# An antibody Fv against a FeoA-like domain

The binder covers a surface formed by short strands, the loop between them and flanking helices on a ferrous iron transporter FeoA-like domain-containing protein from unclassified Chloroflexota. Nothing here is measured: the structures and binding effects are all computational predictions.

Target sequence: MQSLPVIPLADLKSGESATISALKAGRNINARLSTLGFTPGVMIYMTHNYGHGPIVVTVRDTRIALGRGEAQTILVTREKE

Starting Fv: VH: EVQLVESGGDLVKPGGSLKLSCAASGFTFDDYGMSWVRQTPDKRLEWVATILAITDSTYYPDTVKGRFTISRDNAKNTLYLQMSSLKSEDTAMYYCTRDGEGRDIVPGAFEYWGQGTSVTVSS VL: NIMMTQSPSSLAVSAGEKVTMNCKSSQSVPTFFDGKNDLAWYQQKPGQSPKLLIYWASTRASGVPDRFTGSGSGTDFTLTISSVQTEDLAVYYCHQYDLNFPWTFGGGTKLEIK

Predicted complex (target, then binder):
């Protein structure tokens, strides 16, 4: 049992990194996110998550604010602590 | 040249509805969060609604939540505010703003403002 | 919710004088990127829309003259005009834009020039 759990991006804490596992936000939103580098296997860094309001992540050196609803639909695998 | 031009302000009766528009030009519309800010007759400024870039997530203060809806049409470079159940305290000049001042796609200060459109709610 | 209180509500000065106006928040204004406070100042001249002067508490927006200086952190913020010009007649507003919403403005400081 060596696998790391898959969690919603919304549960990633500020300062943590993860690898994108899946996007389940619907076709239009997934397409826009993919253009910004939100694709399976890409590393994502949680810059700002206070548990309320939008989150801010860093992907490919760009900081992007996401609604918390969309952050629930992006699935990630945590990086090692 | 960044330009924001509001329209659709009118005189309406309490309980009425109104839809405001903001035509945007001079920037990549899809990349910016946008907001509505109103100025009441006593000159106080009040944030009314924000829509994020990319995901189009929306946020409202309690004073308008459930009555107002911010939306955008990226193909037309146009921001909207649908107002319903209007009250006399909604009387204000309504400004459209472009949010943020950097290269990142994150909400920020109101860098550009339109000229405003006037809404009056009166019997 | 973070409430913003501005003081004074109005003042009148002669051209060339230094002006200081204050903005206080009911809670510490959170820092955003790089430890900067999410606090802005706007100028609204008569008959015009507001114009961004300062963001991140102390960064001047493009095209804003050097005489405008923002400072402060936490709960106490200051806008200073080092040598007031006649065209500075306006109402000045502070604004906090914490990502946790709601966003709120101060009540304004009206500056008049004698």

Numbering is sequential along each chain. Binder residues are marked VH or VL, and unmarked residues belong to the target. Initially, CDR-H3 lies along the Arg63–Ala65 strand, CDR-H2 reaches helical Arg32, Leu36 and Glu70, and VL covers the stretch from Thr47 to Val56. Each candidate is built on and compared with the working design, the best so far.

## CDR-H2 and CDR-L3

The first candidate, VH Ala53Ser + VH Ile54Leu, is strongly disfavored by the calculation. In the starting design, VH Ala53 grazes Arg32 and Ala65, while VH Ile54 rests on Leu36 and hydrogen-bonds to Arg32 through its backbone. The candidate has no reliable pose. Added polarity or altered branching may disturb the fit, but the two cannot be separated.

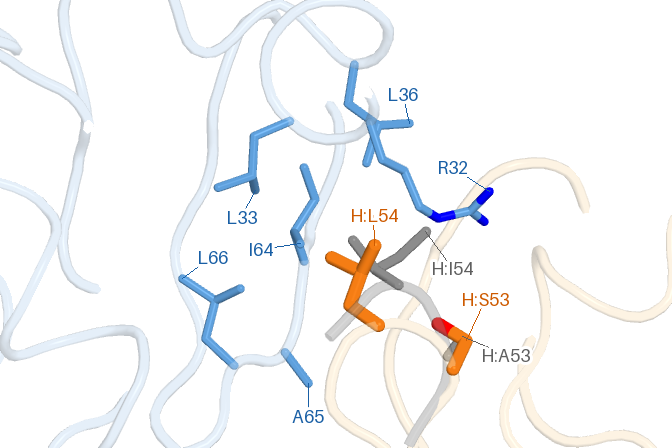
VH Ala53Ser + VH Ile54Leu near Arg32, Leu36 and Ala65, with old side chains gray, new ones orange and target residues blue. The close-ups each come from a single predicted structure, whose polar contacts are dashed; the text goes by what most predictions agree on, which may be fewer bonds.

VH Tyr59Ser + VL Asn100His is also heavily disfavored. The original residues lie against the target loop, VH Tyr59 on Pro54 and VL Asn100 on Tyr50. No dependable complex emerges, possibly because serine cannot supply the flat aromatic face that suits a proline ring.

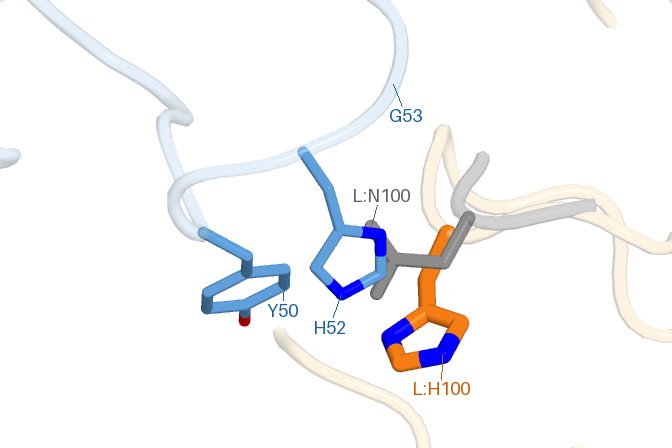
VL Asn100His beside Tyr50, His52 and Gly53.

With VH Leu52Lys + VL Phe101Leu, the calculation strongly disfavors the candidate. VH Leu52 covers Leu66 and VL Phe101 covers Pro54, both nonpolar pairings. The new pose is uncertain; a charge beside leucine and the loss of an aromatic ring are both plausible costs.

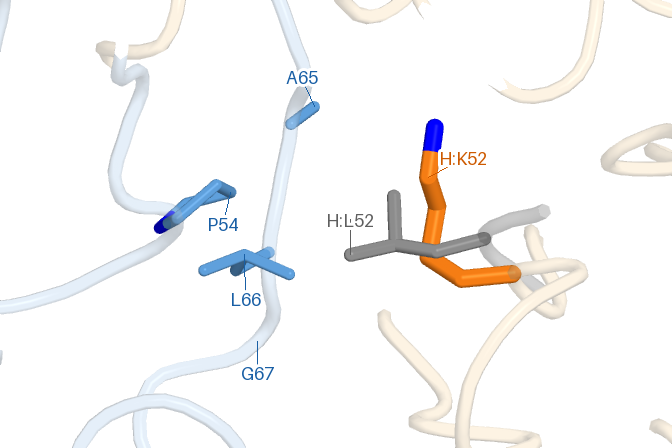
VH Leu52Lys near Pro54 and Leu66.

## CDR-H3 and the Arg63 strand

VH Arg103Lys + VH Ala109Pro is favored by the calculation and becomes the working design. Neither original residue holds a steady target contact. VH Lys103 now hydrogen-bonds to the backbone of Asp61, and the backbone of VH Asp30 gains a bond to Arg32. VH Pro109 stays off the target but may stiffen the loop, so either replacement could contribute.

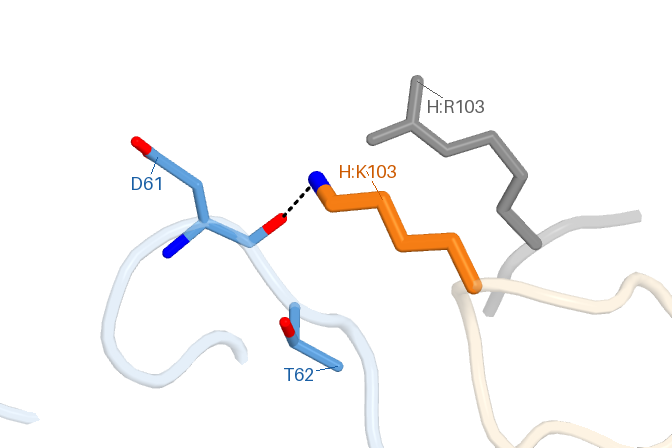
VH Arg103Lys beside Asp61 and Thr62.

The calculation disfavors VH Asp31Glu + VH Asp104Gly by a wide margin. VH Asp104 lies against Arg63, forms a salt bridge with it and hydrogen-bonds to its backbone. Glycine keeps none of this and finds no other partner, which may explain the result here. Neither acid at VH 31 steadily touches the target.

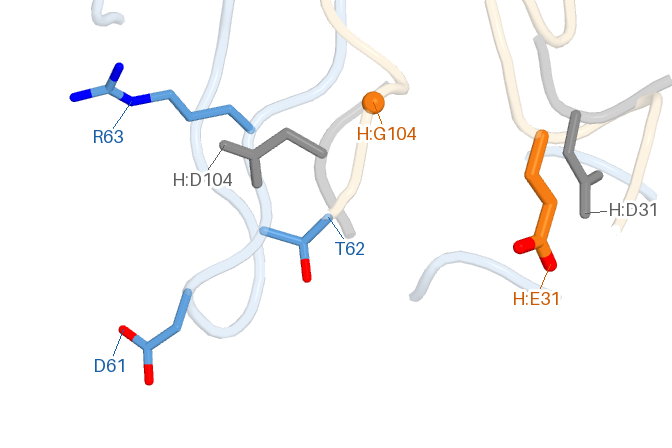
VH Asp31Glu + VH Asp104Gly, with Asp61, Thr62 and Arg63.

VH Ile105Gly + VL Thr31Val is strongly disfavored. VH Ile105 leans on Leu36 and pairs its backbone with Arg63 and Ala65, much as a neighboring strand would. Glycine merely brushes Ala65, and VH Asp104 loses its bond to the Arg63 backbone, suggesting a loosened loop. VL 31 gives up a faint touch on Tyr50, while VL Phe33 gains contact with Arg63.

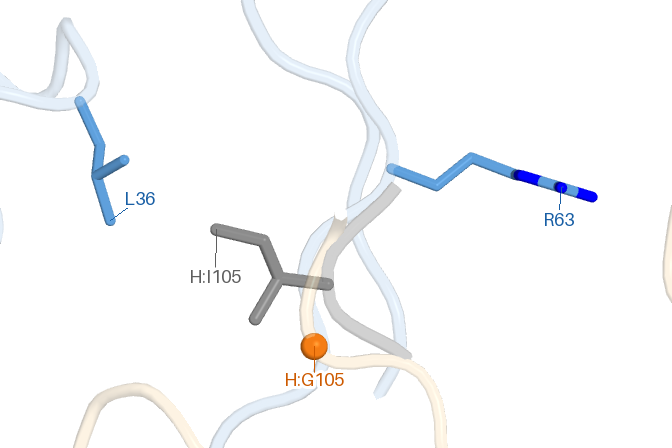
VH Ile105Gly near Leu36 and Arg63.

The triple replacement VH Asp104Gly + VL Gly35Asn + VL Trp103Tyr is sharply disfavored too. Glycine only skims Thr62 and Arg63, so the aspartate's interactions disappear, as does a salt bridge from VL Asp34 to Arg63. Neither replaced VL position has a steady target contact before or after. Arg63 seems to lose its partners without compensation.

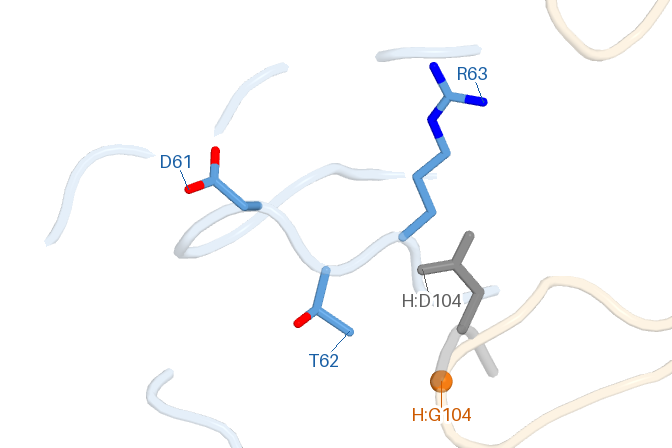
VH Asp104Gly beside Asp61, Thr62 and Arg63.

For VH Ile54Tyr + VH Lys103Pro + VH Pro107Gly, the calculation comes down heavily against the candidate. The working design has VH Ile54 against Leu36 and Leu66, VH Lys103 bonded to the Asp61 backbone and VH Pro107 on Ala65. The candidate cannot be placed confidently. Tyrosine may crowd the leucines, and relocating a proline may reshape CDR-H3.

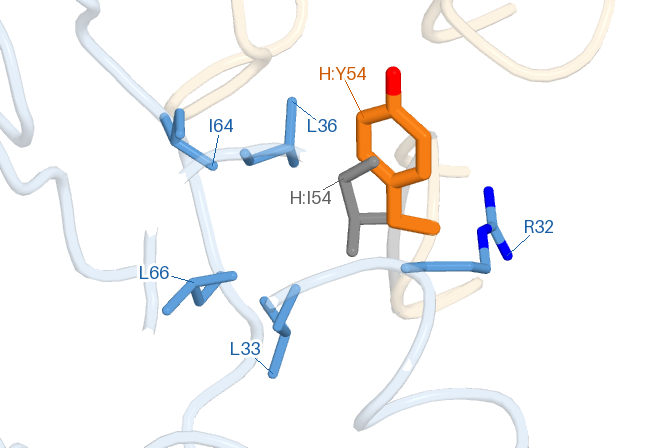
VH Ile54Tyr, laid onto the earlier design's pose, near Arg32, Leu36 and Leu66.

VH Ile105Ala + VH Val106Leu is strongly disfavored by the calculation. Alanine preserves the backbone pairing with Arg63 and Ala65 but no longer reaches Leu36. Leucine at VH 106 stays on Arg63 and exchanges Ile64 for Val56, and VH Asp30 loses its bond to Arg32. Backbone pairing alone is apparently insufficient when the surrounding packing shifts.

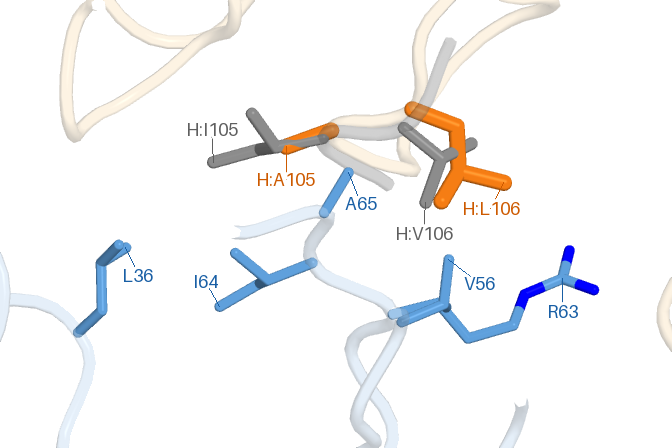
VH Ile105Ala + VH Val106Leu among Leu36, Val56, Arg63, Ile64 and Ala65.

## The His48–Pro54 segment and its neighbors

VH Asp104Glu + VH Pro107Met + VL Asn100Tyr is disfavored, again by a large margin. The replacements affect the Arg63 salt bridge, the packing on Ala65 and the fit of VL Asn100, which touches Tyr50 and hydrogen-bonds to His52. No trustworthy pose results. Every new side chain is larger, so crowding is possible even though glutamate keeps the charge.

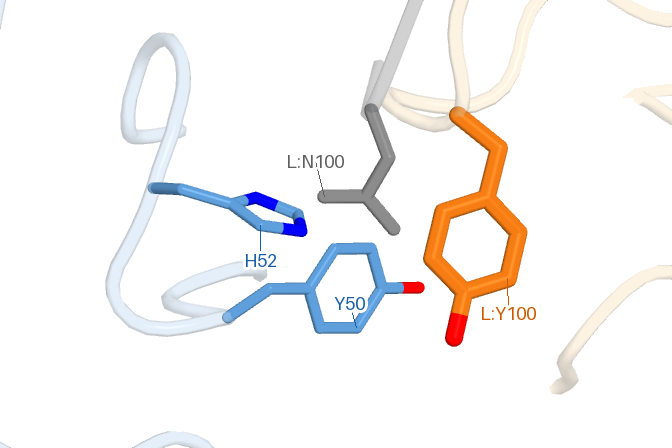
VL Asn100Tyr beside Tyr50 and His52.

The calculation strongly disfavors VH Asp104Thr + VL Phe32Tyr. Threonine lacks the charge that pairs with Arg63, and tyrosine adds a hydroxyl to a ring that sits against His48. With the pose unresolved, it is unclear which matters.

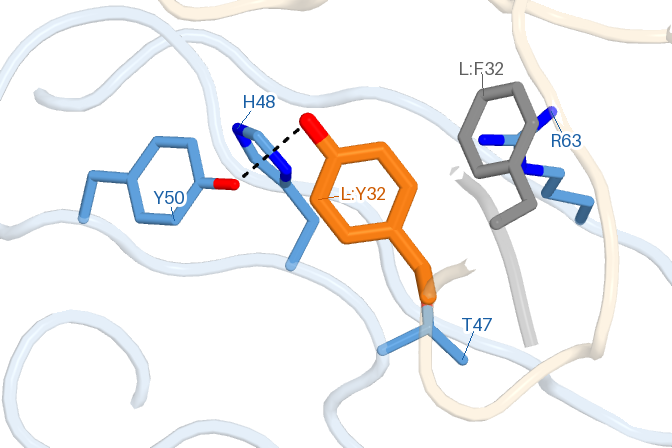
VL Phe32Tyr near Thr47, His48, Tyr50 and Arg63.

VH Ile54Leu + VH Ser57Ile is likewise heavily disfavored. VH Ile54 fits against Leu36 and Leu66, while VH Ser57 lightly touches Gly67 and Glu70. The candidate yields no convincing complex. Leucine at VH 54 is shared with the first candidate, hinting that branching matters, although a bulky nonpolar group beside Glu70 could also be responsible.

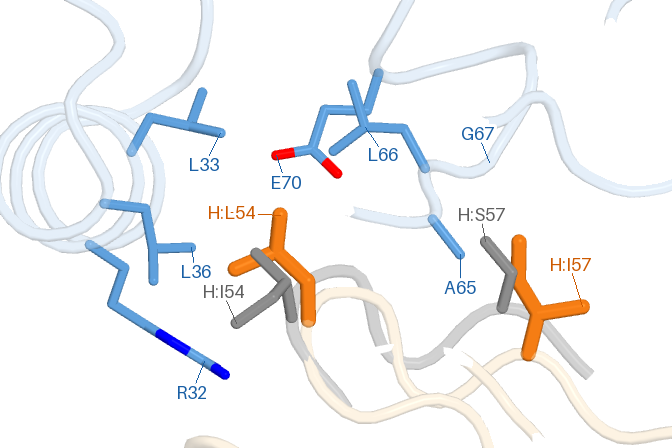
VH Ile54Leu + VH Ser57Ile near Leu36, Leu66, Gly67 and Glu70.

Combining VH Asp30Ser + VH Tyr59Glu + VL Leu99Val gives a strongly disfavored candidate. Serine only grazes Arg32, losing the backbone bond. Glutamate still meets Pro54, but puts a charged group where an aromatic ring was, probably a poorer match. Valine keeps His48, Pro54 and Val56 and adds Tyr50, and VH Leu52 reaches Pro54, yet these additions evidently do not compensate.

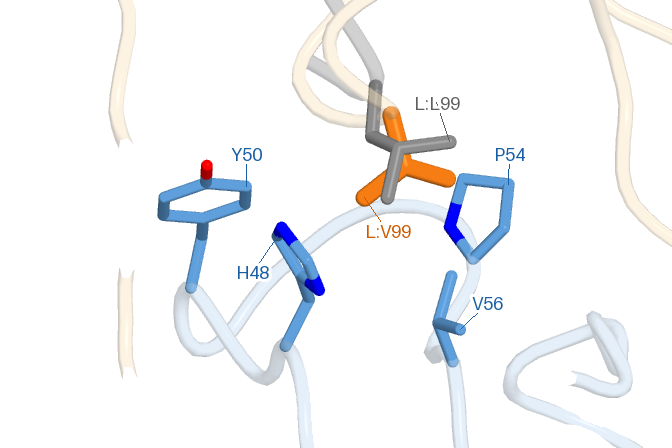
VL Leu99Val among His48, Tyr50, Pro54 and Val56.

VH Tyr59Val + VL Asp98Val is far less favored than the working design. Valine at VH 59 scarcely reaches Pro54, and VL 98 loses a slight contact with Tyr50. VH Asp30 gains a salt bridge to Arg32 and VH Leu52 again meets Pro54. Alongside the serine and glutamate candidates, this suggests that the tyrosine ring matters, though it is never replaced alone.

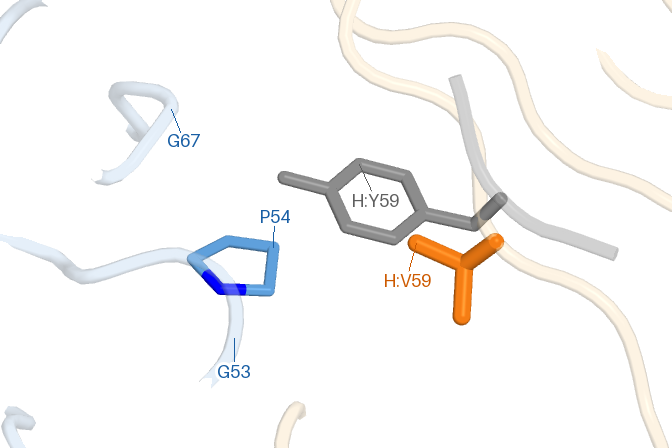
VH Tyr59Val beside Gly53, Pro54 and Gly67.

## CDR-H3 and the CDR1 loops

The calculation plainly disfavors VH Asp104Asn + VL Pro30Asp. Asparagine keeps the packing on Arg63 and the bond to its backbone, but cannot form the salt bridge. VL Asp30 turns a marginal contact with Tyr50 into packing and a hydrogen bond, while VH Val106 loses Ile64. In this loop arrangement, the losses appear to outweigh the gain.

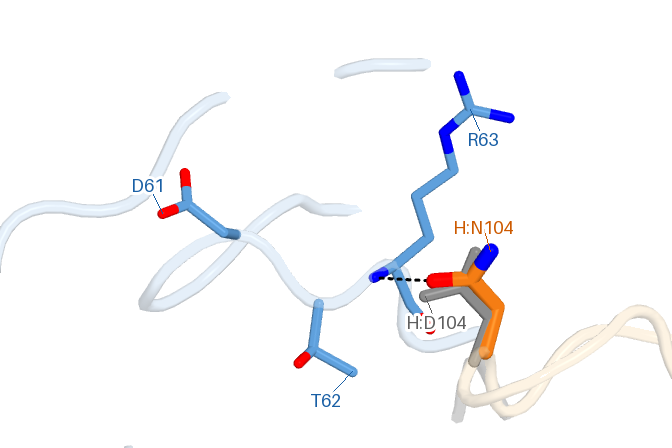
VH Asp104Asn beside Asp61, Thr62 and Arg63.

VH Asp104Ile + VH Ile105Gly is disfavored by the calculation. Isoleucine at VH 104 abandons Arg63 and takes over the Leu36 contact from VH 105. The glycine retains backbone pairing with Ala65 only, and VH Val106 leaves Ile64. Restoring nonpolar contact with Leu36 seems not to repay the loss along the strand.

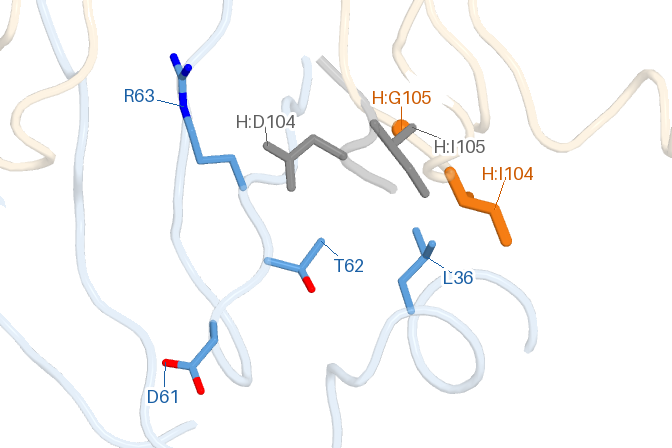
VH Asp104Ile + VH Ile105Gly near Leu36, Thr62 and Arg63.

The calculation favors VH Asp104Gly + VH Ile105Gly, which becomes the working design. VH Gly104 now pairs its backbone with Ala65, which VH Gly105 only brushes. The old bonds to Arg63 and packing on Leu36 disappear, along with VH Val106 on Ile64, VH Pro107 on Ala65 and the VL Asp34 salt bridge.

Such losses leave the improvement largely unexplained by contacts. Adjacent glycines may permit a backbone path that a lone glycine cannot. Since the preceding candidate differs only at VH 104, glycine is preferred to isoleucine there when VH 105 is glycine.

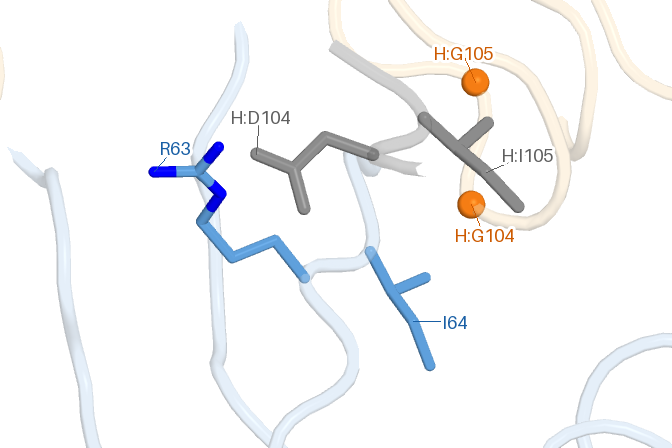
VH Asp104Gly + VH Ile105Gly near Arg63 and Ile64, with the old binder laid onto the new pose.

VH Asp31Glu + VL Thr31Val + VL Trp103Tyr is favored and is carried forward. None of the new residues steadily contacts the target, and VH 31 gives up a salt bridge that it makes with Arg32 in the working design. Elsewhere, VH Leu52 gains Pro54, VH Val106 regains Ile64 and the VL Asn100 backbone bonds to His52, suggesting an indirect effect. Each replacement appeared earlier in a disfavored candidate with a lone glycine at VH 104 or 105, so a combination's outcome need not apply to its parts.

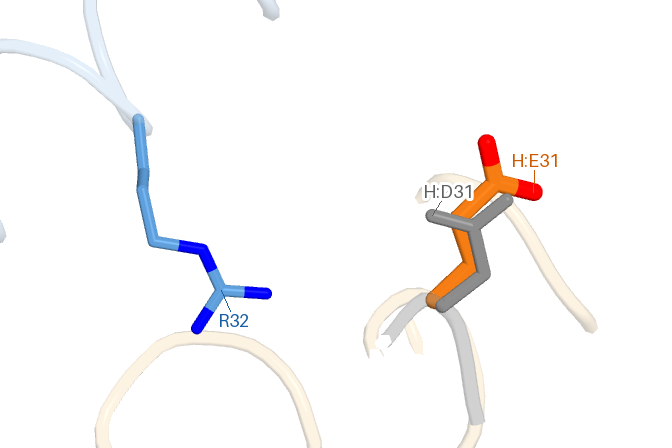
VH Asp31Glu beside Arg32.

## The whole interface

This last candidate is the best overall, strongly favored over the start and with a confident predicted interface. It carries VH Asp31Glu + VH Arg103Lys + VH Asp104Gly + VH Ile105Gly + VH Ala109Pro + VL Thr31Val + VL Trp103Tyr.

Final Fv: VH: EVQLVESGGDLVKPGGSLKLSCAASGFTFDEYGMSWVRQTPDKRLEWVATILAITDSTYYPDTVKGRFTISRDNAKNTLYLQMSSLKSEDTAMYYCTRDGEGKGGVPGPFEYWGQGTSVTVSS VL: NIMMTQSPSSLAVSAGEKVTMNCKSSQSVPVFFDGKNDLAWYQQKPGQSPKLLIYWASTRASGVPDRFTGSGSGTDFTLTISSVQTEDLAVYYCHQYDLNFPYTFGGGTKLEIK

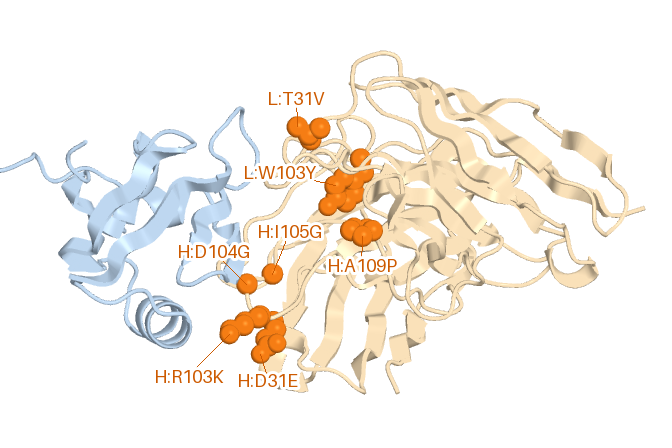
The final complex, with the target pale blue, the binder pale orange and side chains that differ from the start as orange spheres.

The predictions favor nonpolar cover for the target's nonpolar patches: VH Leu52 and VH Ile54 on Leu66, with the latter also on Leu36, and VH Val106 on Val56 and Arg63–Ala65. Pro54 suits aromatic rings, supplied by VH Tyr59 and VL Phe101. VL Phe32, VL Phe33 and VL Leu99 cover Thr47 and His48 between them.

Polar sites take small side chains and backbone groups. Arg32 bonds to the backbones of VH Asp30, VH Ala53 and VH Ile54, Glu70 to VH Ser57, and the His52–Gly53 backbone to VL Asn100. Along the strand, the predictions favor paired glycines at VH 104 and 105, with backbone bonding to Ala65. Arg63 still has an acidic partner, now VH Glu101, and VH Lys103 rests on Thr62.

Although the evidence comes from combined replacements, the predictions argue against introducing either glycine without the other, placing charge beside Leu66, changing the shape of VH Ile54, removing the rings over Pro54 or crowding the His52 loop.